# Shaping a nanobody against a surface of loops

How does a binder grip a surface built mostly from loops? This site on a YbhB/YbcL family Raf kinase inhibitor-like protein from the Terrabacteria group is rich in glycine and proline, with phenylalanines and charged residues scattered among them. A nanobody must balance nonpolar packing against the needs of those charges and of exposed backbone.

Target sequence: MRTRLLAFRWSLTYLALAVVAGSLGCATAGTSPTVPLAAVRIQLTSPAFTTSGTLPTEYTCDGPDRSPPLSWSEPPPGTAAFVLLVEDPDAPGGIFTHWLLYDLPAATRSLPPAVPPDETLQSGARQGRNDFGTVGYRGPCPPPGRPHRYVFRLYALDRPTGLPPGAQRNEILRALEGHILAIGELVGTYGREPVR

Starting nanobody: DVQLVESGGGLVQPGGSLRLSCAASGDISSFVYIGWYRQAPGKQRELVATIKGPDFIDYADSVKGRFTISRDNAKNTVYLQMNSLRPEDTAVYYCNALKKRPGGKGTEYWGQGTLVTVSS

Folding the sequences together gives this model.
């Protein structure tokens, strides 16, 4: 076995990205080759940290691993659901997934801190399994040393994914293909003190 | 408190192999991560390999393809199989783990280290 048990996960980072279909010979070229990311943007923010700012420890493994509060701007007309993914792209083993939250209702504009780690939330939204093997949010926990980036990415969709609770990253990414109306991004950082 | 005890270090010729073991005094399946750091003389301690969660494995670029981390949850032991050893692999190797309770702060644990010497 290679050092990456889930190496295929990396190839799904930007399912909505335009792919140069003519040179690829890809079997999926007819499904959703282009949803232009630049067409519509949502402003995704947090009262707890600014973009490129350090996440407070209460949202990390050095604290209680609470999810941070989030807010976003009005999505485009036709938005039926949201998906939120939180990922560490800087892990040496590939993208590490911290939060898979999907099928948030179309009226949703914010999340409180400390979203419970339930497979189904009271709103009807559902949570998948993060790469710690648990449902819901688990915070930044980079090895001691260099800080990592933690990318909060919100997708506005023209229909819910319809996936059952506990879905994995690859299932969610496949469900996004061809359905993304807008994307918002918020990037935080976190580092743990180097060992002397 | 968790204790981590390394073993398996020693003197080996270049191209040789060693297997390090890290025995934990607690259930390693509950750790946020467990793995190995090393510190060569005059250098900072650096990551070698970790297992985070159930099966997410990181390797330092310098050891990819030569070292393999694995664990045996029933024995509460983590292994580092080191193949194709080079003189630059000479270091004290430390077992490292993070344990946390739900809702609580994580506590980081370190072993005492085991010396690996690769003679040129």
């Amino acid at each position: 076995m290679r050092t990456r048990l889930l190496a295929f996960r990396w190839s799904l980072t930007y399912l909505a990205l335009a792919v140069v279909a003519g040179s690829l010979g890809c079997a999926t070229a007819g499904t959703s080759p282009t949803v232009p990311l630049a067409a519509v943007r949502i402003q995704l923010t947090s009262p707890a940290f600014t973009t490129s700012g350090t996440l407070p420890t209460e949202y990390t493994c050095d604290g209680p691993d609470r999810s941070p509060p989030l807010s976003w701007s009005e999505p485009p007309p036709g938005t039926a659901a949201f998906v939120l993914l939180v990922e560490d792209p800087d892990a040496p083993g590939g993208i590490f997934t911290h939060w898979l939250l999907y099928d948030l209702p179309a009226a949703t504009r914010s999340l409180p801190p400390a979203v419970p780690p339930d497979e189904t939330l009271q709103s009807g939204a559902r949570q998948g399994r993060n790469d710690f093997g648990t449902v819901g949010y688990r915070g930044p926990c980079p090895p001691p040393g260099r800080p990592h980036r933690y990318v909060f990415r919100l997708y506005a969709l023209d229909r819910p994914t319809g996936l059952p609770p506990g879905a994995q990253r690859n299932e969610i990414l496949r469900a996004l293909e061809g359905h993304i109306l807008a994307i918002g991004e918020l990037v935080g950082t976190y580092g743990r003190e180097p060992v002397r | 408190d968790v204790q981590l005890v390394e073993s398996g270090g020693g003197l080996v010729q270049p191209g040789g192999s060693l297997r390090l073991s890290c025995a934990a005094s607690g259930d390693i399946s509950s750790f946020v991560y467990i793995g190995w750091y090393r510190q060569a003389p005059g250098k900072q301690r650096e990551l070698v390999a970790t297992i985070k969660g159930p099966d997410f494995i990181d390797y330092a670029d310098s050891v990819k393809g030569r070292f393999t981390i694995s664990r045996d949850n029933a024995k509460n032991t983590v292994y580092l199989q080191m193949n194709s050893l080079r003189p630059e692999d000479t270091a004290v190797y430390y077992c490292n783990a993070l344990k946390k309770r739900p809702g609580g702060k994580g506590t980081e644990y370190w072993g005492q280290g085991t010396l690996v010497t690769v003679s040129s």

All structures and binding effects here come from computation rather than experiment. Numbering is sequential along each chain, without an antibody scheme. Every substitution is in the binder, and each design is built on, and compared with, the best design so far.

## The CDR loops across the site

What happens if we change proline 54 to serine, isoleucine 57 to glutamate and lysine 100 to leucine? Predicted binding is far weaker, and no reliable pose emerges. In the starting design, Pro54 rests on target Phe132 and Gly133, Ile57 grazes target Gly93, and Lys100 forms a salt bridge with target Asp65. Leucine cannot supply that charge, though any of the three substitutions could be responsible.

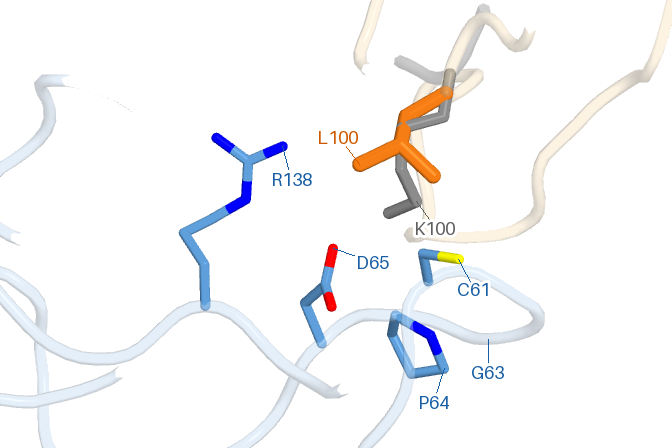
Lysine 100 to leucine, laid onto the earlier pose near target Cys61, Gly63 and Asp65, with the old side chain gray, the new one orange and target residues blue. In every panel, a dashed line is a polar contact in that particular model; the text counts only contacts that most of the models share.

How about phenylalanine 31 to leucine, leucine 98 to methionine and lysine 99 to tyrosine? Predicted binding is about the same, so the starting design stays. Binder positions 31 and 99 have no lasting contact before or after. Met98 keeps target Cys61 and also reaches Cys141, without evident benefit.

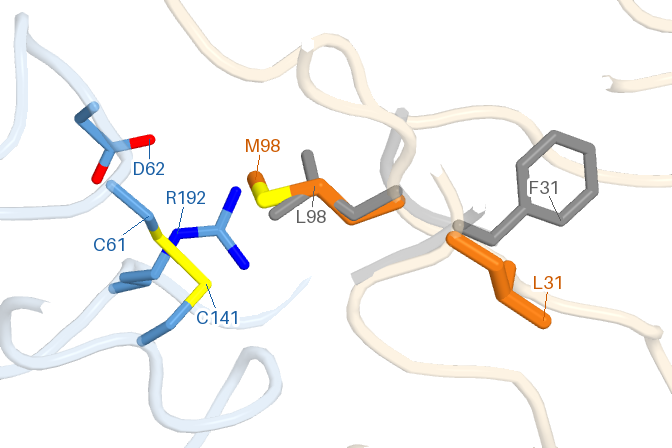
Leucine 98 to methionine and phenylalanine 31 to leucine, with target Cys61 and Cys141.

Now take tyrosine 33 to aspartate, phenylalanine 56 to tyrosine and glycine 103 to proline: how does that fare? It is a much poorer predicted binder, with no convincing placement. Binder Tyr33 had packed against target Cys141 and hydrogen-bonded to Arg192, which a short aspartate may fail to reproduce. The design also adds a hydroxyl beside the target's Gly93–Phe96 stretch and stiffens CDR3, so the cause is uncertain.

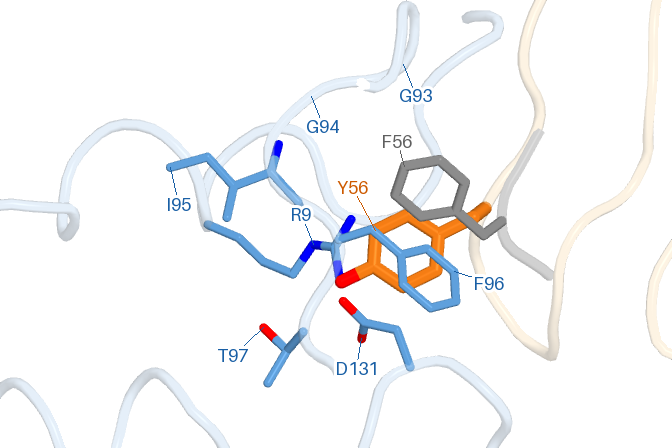
Phenylalanine 56 to tyrosine, laid onto the earlier pose beside target Gly93 through Phe96.

What of phenylalanine 56 to tryptophan, leucine 98 to phenylalanine and glycine 104 to serine? Predicted binding is stronger, and all three carry forward. Trp56 still covers target Gly93 through Phe96, trading Ala91 for Asp131, while Phe98 spans target Cys61 and Cys141. Position 104 remains peripheral, and binder Lys64 gains a hydrogen bond to the backbone of target Pro92. Broader rings plausibly suit these patches, but no single substitution can claim the gain.

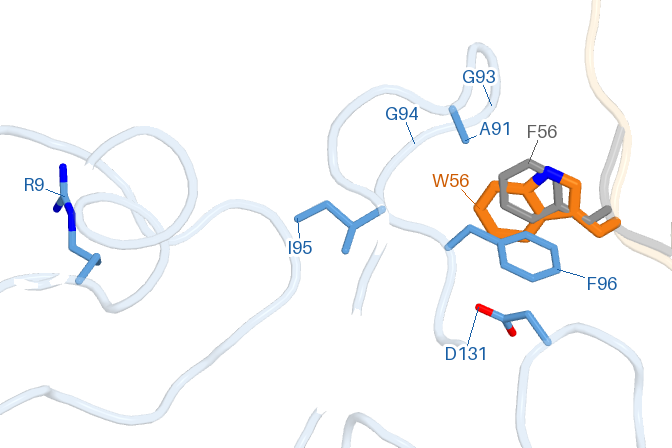
Phenylalanine 56 to tryptophan, with target Gly93 through Phe96 and Asp131.

## Around target Phe132 and Pro92

Suppose we change valine 32 to glutamate, proline 54 to lysine and serine 104 to leucine? The combination is expected to hurt. Glu32 keeps target Phe132 and pairs with Arg138, but sits near the like charge of Asp65, whose salt bridge to binder Lys100 disappears. Lys54 only brushes the target's Phe132, where proline had packed, and Leu104 stays marginal. The new ion pair may cost more than it returns.

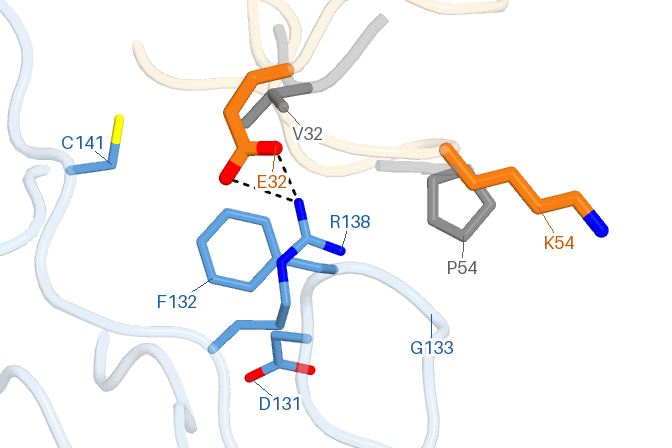
Valine 32 to glutamate and proline 54 to lysine, with target Phe132, Gly133 and Arg138.

And aspartate 58 to glutamate, serine 104 to threonine and glutamate 108 to methionine? Together they are predicted to boost binding, giving a new best design so far. Glu58 lies against target Pro92 and Gly93, giving up aspartate's hydrogen bond to the Gly93 backbone. Met108 exchanges a salt bridge with target Arg192 for packing on Pro144, and Thr104 hardly engages. Binder Lys52 also loses its hydrogen bond to the backbone of target Cys141. Packing seemingly compensates for these polar losses.

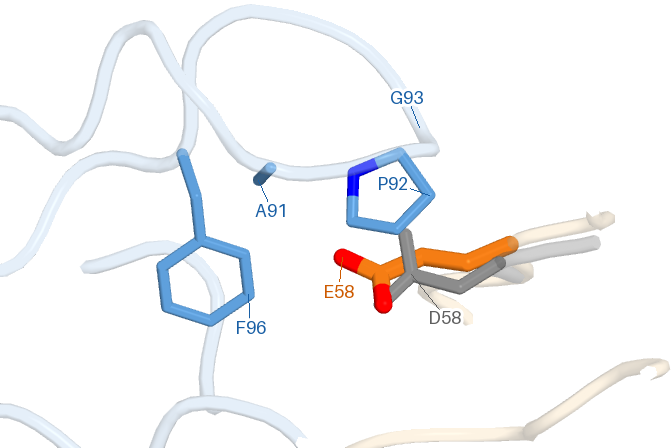
Aspartate 58 to glutamate, with target Pro92 and Gly93.

## CDR3 and the patch at target Phe96

What follows from glycine 103 to leucine, lysine 105 to aspartate and methionine 108 to tyrosine? Predicted binding falls steeply, and the pose becomes unreliable. Binder Gly103 and Lys105 had only skimmed target Pro64 and Asp62, respectively. Possible causes include lost loop flexibility, an acid brought near that aspartate, and a rigid ring replacing methionine against target Pro144.

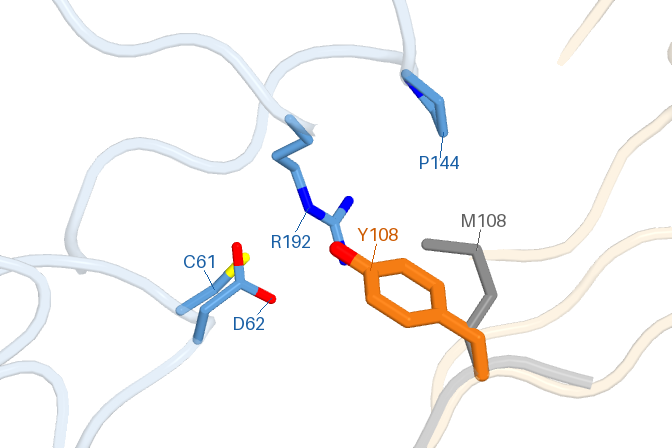
Methionine 108 to tyrosine, laid onto the earlier pose near target Pro144 and Arg192.

What does lysine 52 to phenylalanine do alone? It is expected to hurt badly, leaving no trustworthy pose. Binder Lys52 had leaned on target Phe96. Pairing aromatic rings sounds attractive, but this space may not admit a broad, rigid side chain.

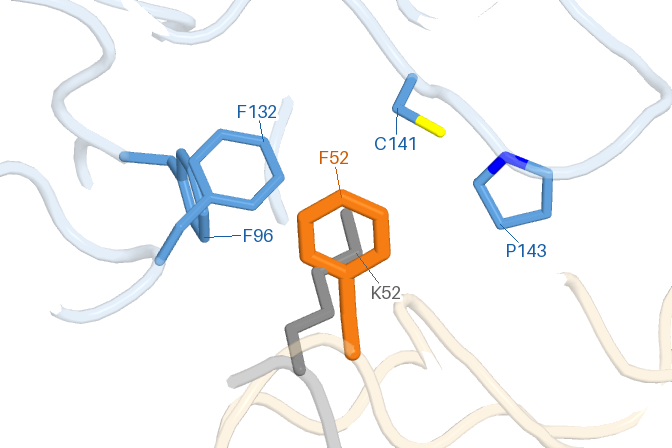
Lysine 52 to phenylalanine, with target Phe96 and Phe132.

And lysine 100 to tyrosine, also alone? This is a far poorer predicted binder, again without a settled pose. Lysine had hydrogen-bonded to the backbone of target Cys61 and Gly63 while pairing with Asp65. A bulky, neutral ring presumably cannot replace an ammonium group among those oxygens.

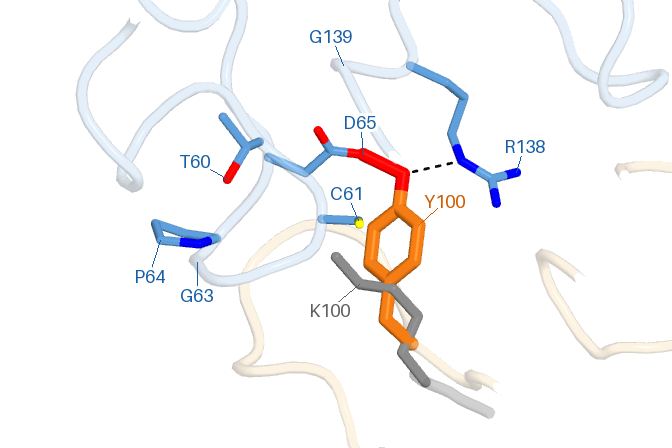
Lysine 100 to tyrosine, with target Cys61, Gly63 and Asp65.

How does lysine 52 to isoleucine compare? Predicted binding is stronger, and isoleucine is kept. It retains target Phe96 and adds Phe132. Since lysine had already lost its hydrogen bond, a compact hydrocarbon probably suits this nonpolar gap better than either a charge or a ring.

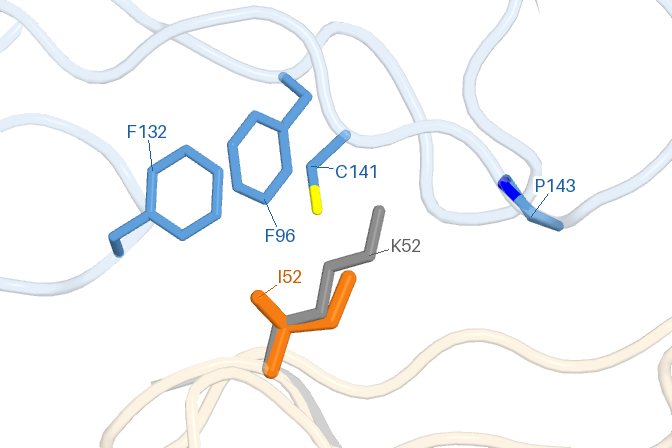
Lysine 52 to isoleucine, with target Phe96 and Phe132.

## The target's glycine-rich loop and its cysteines

What if we return tryptophan 56 to phenylalanine? The reversal is predicted to diminish binding sharply. The smaller ring keeps target Gly93, Phe96 and Asp131 and picks up Arg4, but leaves Gly94 and Ile95. This isolated change suggests that tryptophan's breadth matters along a loop with so much exposed backbone.

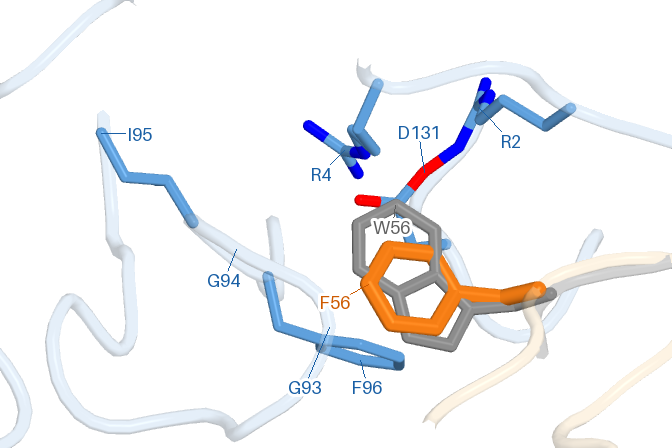
Tryptophan 56 to phenylalanine, with target Arg4, Gly93 through Phe96 and Asp131.

Consider phenylalanine 98 to leucine, lysine 100 to arginine and threonine 104 to serine: what results? The design is far inferior by the computed score. Arg100 preserves the salt bridge to target Asp65 but drops the hydrogen bond to Cys61, and Leu98 falls short of target Cys141. Ser104 stays peripheral, while binder Trp56 and Met108 lose target Ile95 and Pro144, respectively. Preserving charge apparently does not ensure a good fit.

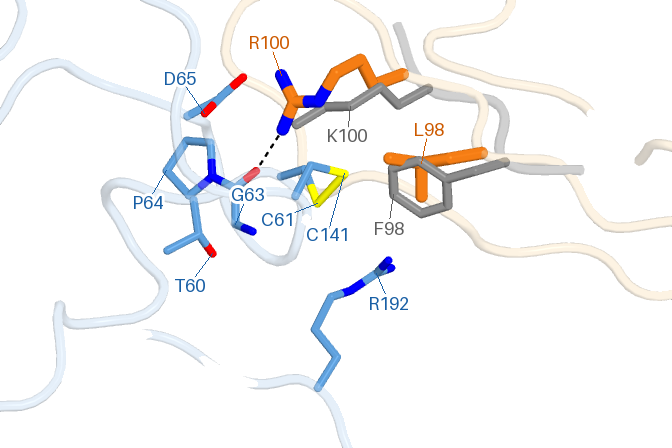
Lysine 100 to arginine and phenylalanine 98 to leucine, with target Cys61, Asp65 and Cys141.

How do proline 54 to glutamate, glutamate 58 to arginine and phenylalanine 98 to tyrosine fare? Predicted binding is much weaker, with no dependable pose. The original residues had packed against target Gly133, the Pro92–Gly93 pair and the two cysteines, respectively. Added charge, reversed charge or an extra hydroxyl might each disturb those snug contacts.

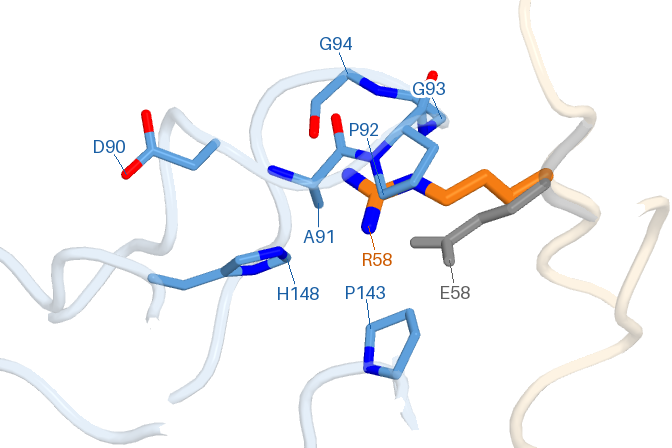
Glutamate 58 to arginine, laid onto the earlier pose near target Pro92 and Gly93.

What about glutamate 58 to tryptophan, phenylalanine 98 to proline and methionine 108 to glycine? These are expected to hurt severely, and the model finds no firm placement. Tryptophan may crowd target Pro92, proline removes the ring over target Cys61 and Cys141, and glycine leaves no side chain for target Pro144.

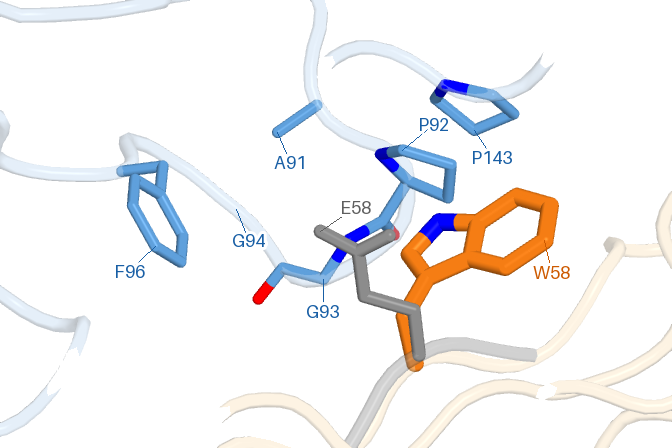
Glutamate 58 to tryptophan, laid onto the earlier pose near target Pro92 and Gly93.

Suppose we restore three starting residues, with tryptophan 56 to phenylalanine, glutamate 58 to aspartate and phenylalanine 98 to leucine? The result is a much poorer predicted binder. Asp58 recovers its hydrogen bond to target Gly93, but Phe56 loses target Ile95, Leu98 loses target Cys141, and binder Met108 leaves target Pro144. The regained bond seems unable to offset the thinner packing.

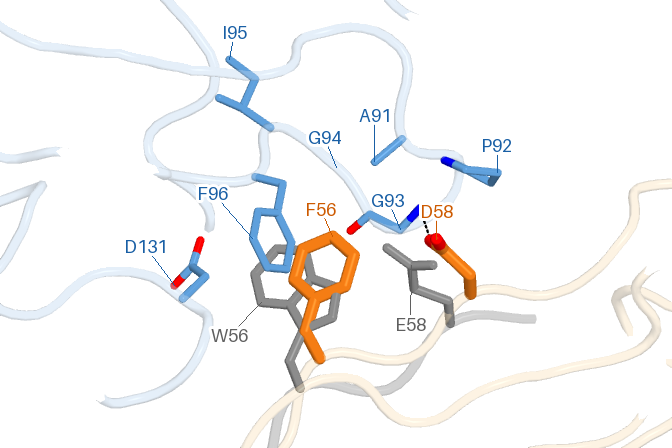
Tryptophan 56 to phenylalanine and glutamate 58 to aspartate, with target Pro92 through Phe96.

## Between target Asp65 and Phe96

Where do glycine 53 to methionine, lysine 100 to valine and methionine 108 to glutamine lead? Predicted binding is far weaker, and no credible pose remains. Valine cannot pair with target Asp65, a likely liability given the other uncharged replacements here. New bulk near target Phe132 and a polar amide by target Pro144 could also contribute.

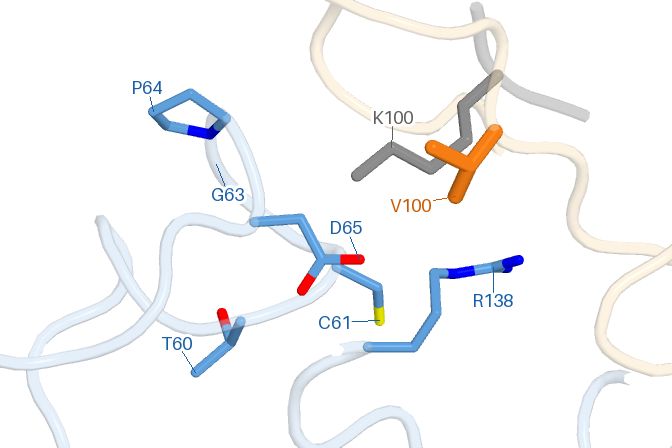
Lysine 100 to valine, with target Cys61, Gly63 and Asp65.

What happens with tryptophan 56 to phenylalanine, threonine 104 to glycine and methionine 108 to glutamate? They are predicted to diminish binding greatly. Glu108 regains target Arg192 in place of Pro144, binder Val32 and Tyr33 add packing, and Gly104 remains marginal. However, Phe56 picks up target Ala91 while losing Gly93, Ile95 and Asp131, and binder Lys100 loses its hydrogen bond to target Cys61. The smaller ring is a likely contributor, since it was costly alone.

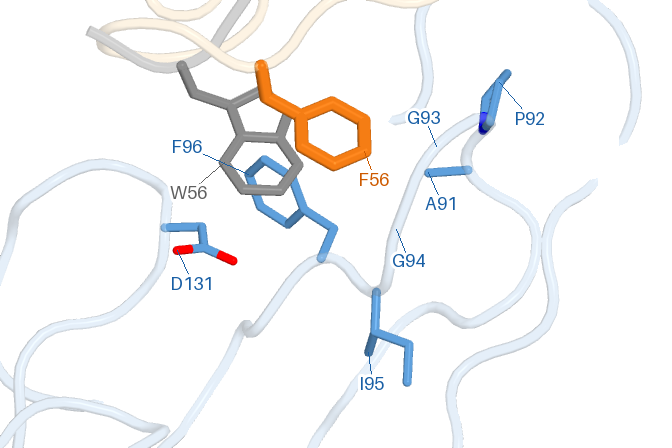
Tryptophan 56 to phenylalanine, with target Ala91, Gly93 through Phe96 and Asp131.

And tryptophan 56 to valine alone? By the computed score, this design is greatly inferior. Valine still touches target Phe96 and Asp131 but uncovers Gly93 through Ile95, suggesting that nonpolar character is insufficient without reach.

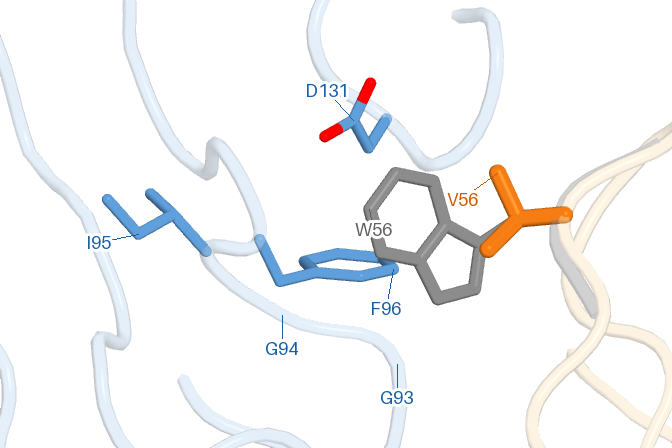
Tryptophan 56 to valine, with target Gly93 through Phe96 and Asp131.

## What this target wants

The best design overall is the one that introduced Ile52, and it also carries Trp56, Glu58, Phe98, Thr104 and Met108. Its modelled interface is confident, and its predicted binding is far stronger than at the start.

Final nanobody: DVQLVESGGGLVQPGGSLRLSCAASGDISSFVYIGWYRQAPGKQRELVATIIGPDWIEYADSVKGRFTISRDNAKNTVYLQMNSLRPEDTAVYYCNAFKKRPGTKGTMYWGQGTLVTVSS

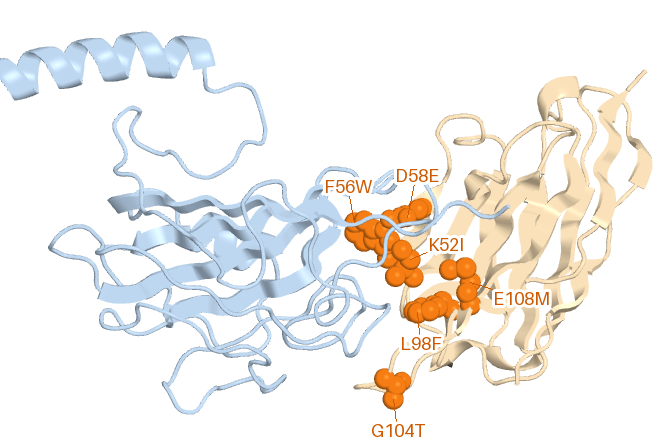
The final complex, with the target pale blue, the binder pale orange and side chains that differ from the start as orange spheres.

The predictions most clearly favor a broad tryptophan at binder position 56 over target Gly93 through Phe96, a compact isoleucine at 52 against target Phe96 and Phe132, and lysine at 100 for target Asp65 and the nearby backbone. Binder Phe98 over the cysteines, Glu58 against target Pro92 and Met108 against target Pro144 are favored too, though only as parts of combinations. Binder Tyr33 holds target Cys141 and Arg192, while the framework's Tyr37, Leu47, Arg45 and Trp110 pack against target Pro143, Pro144 and Val195.

The predictions argue against shrinking binder position 56, putting phenylalanine at 52 or removing the charge at 100. More tentatively, they discourage placing an acid near target Asp65 or giving up packing to recover a salt bridge or hydrogen bond.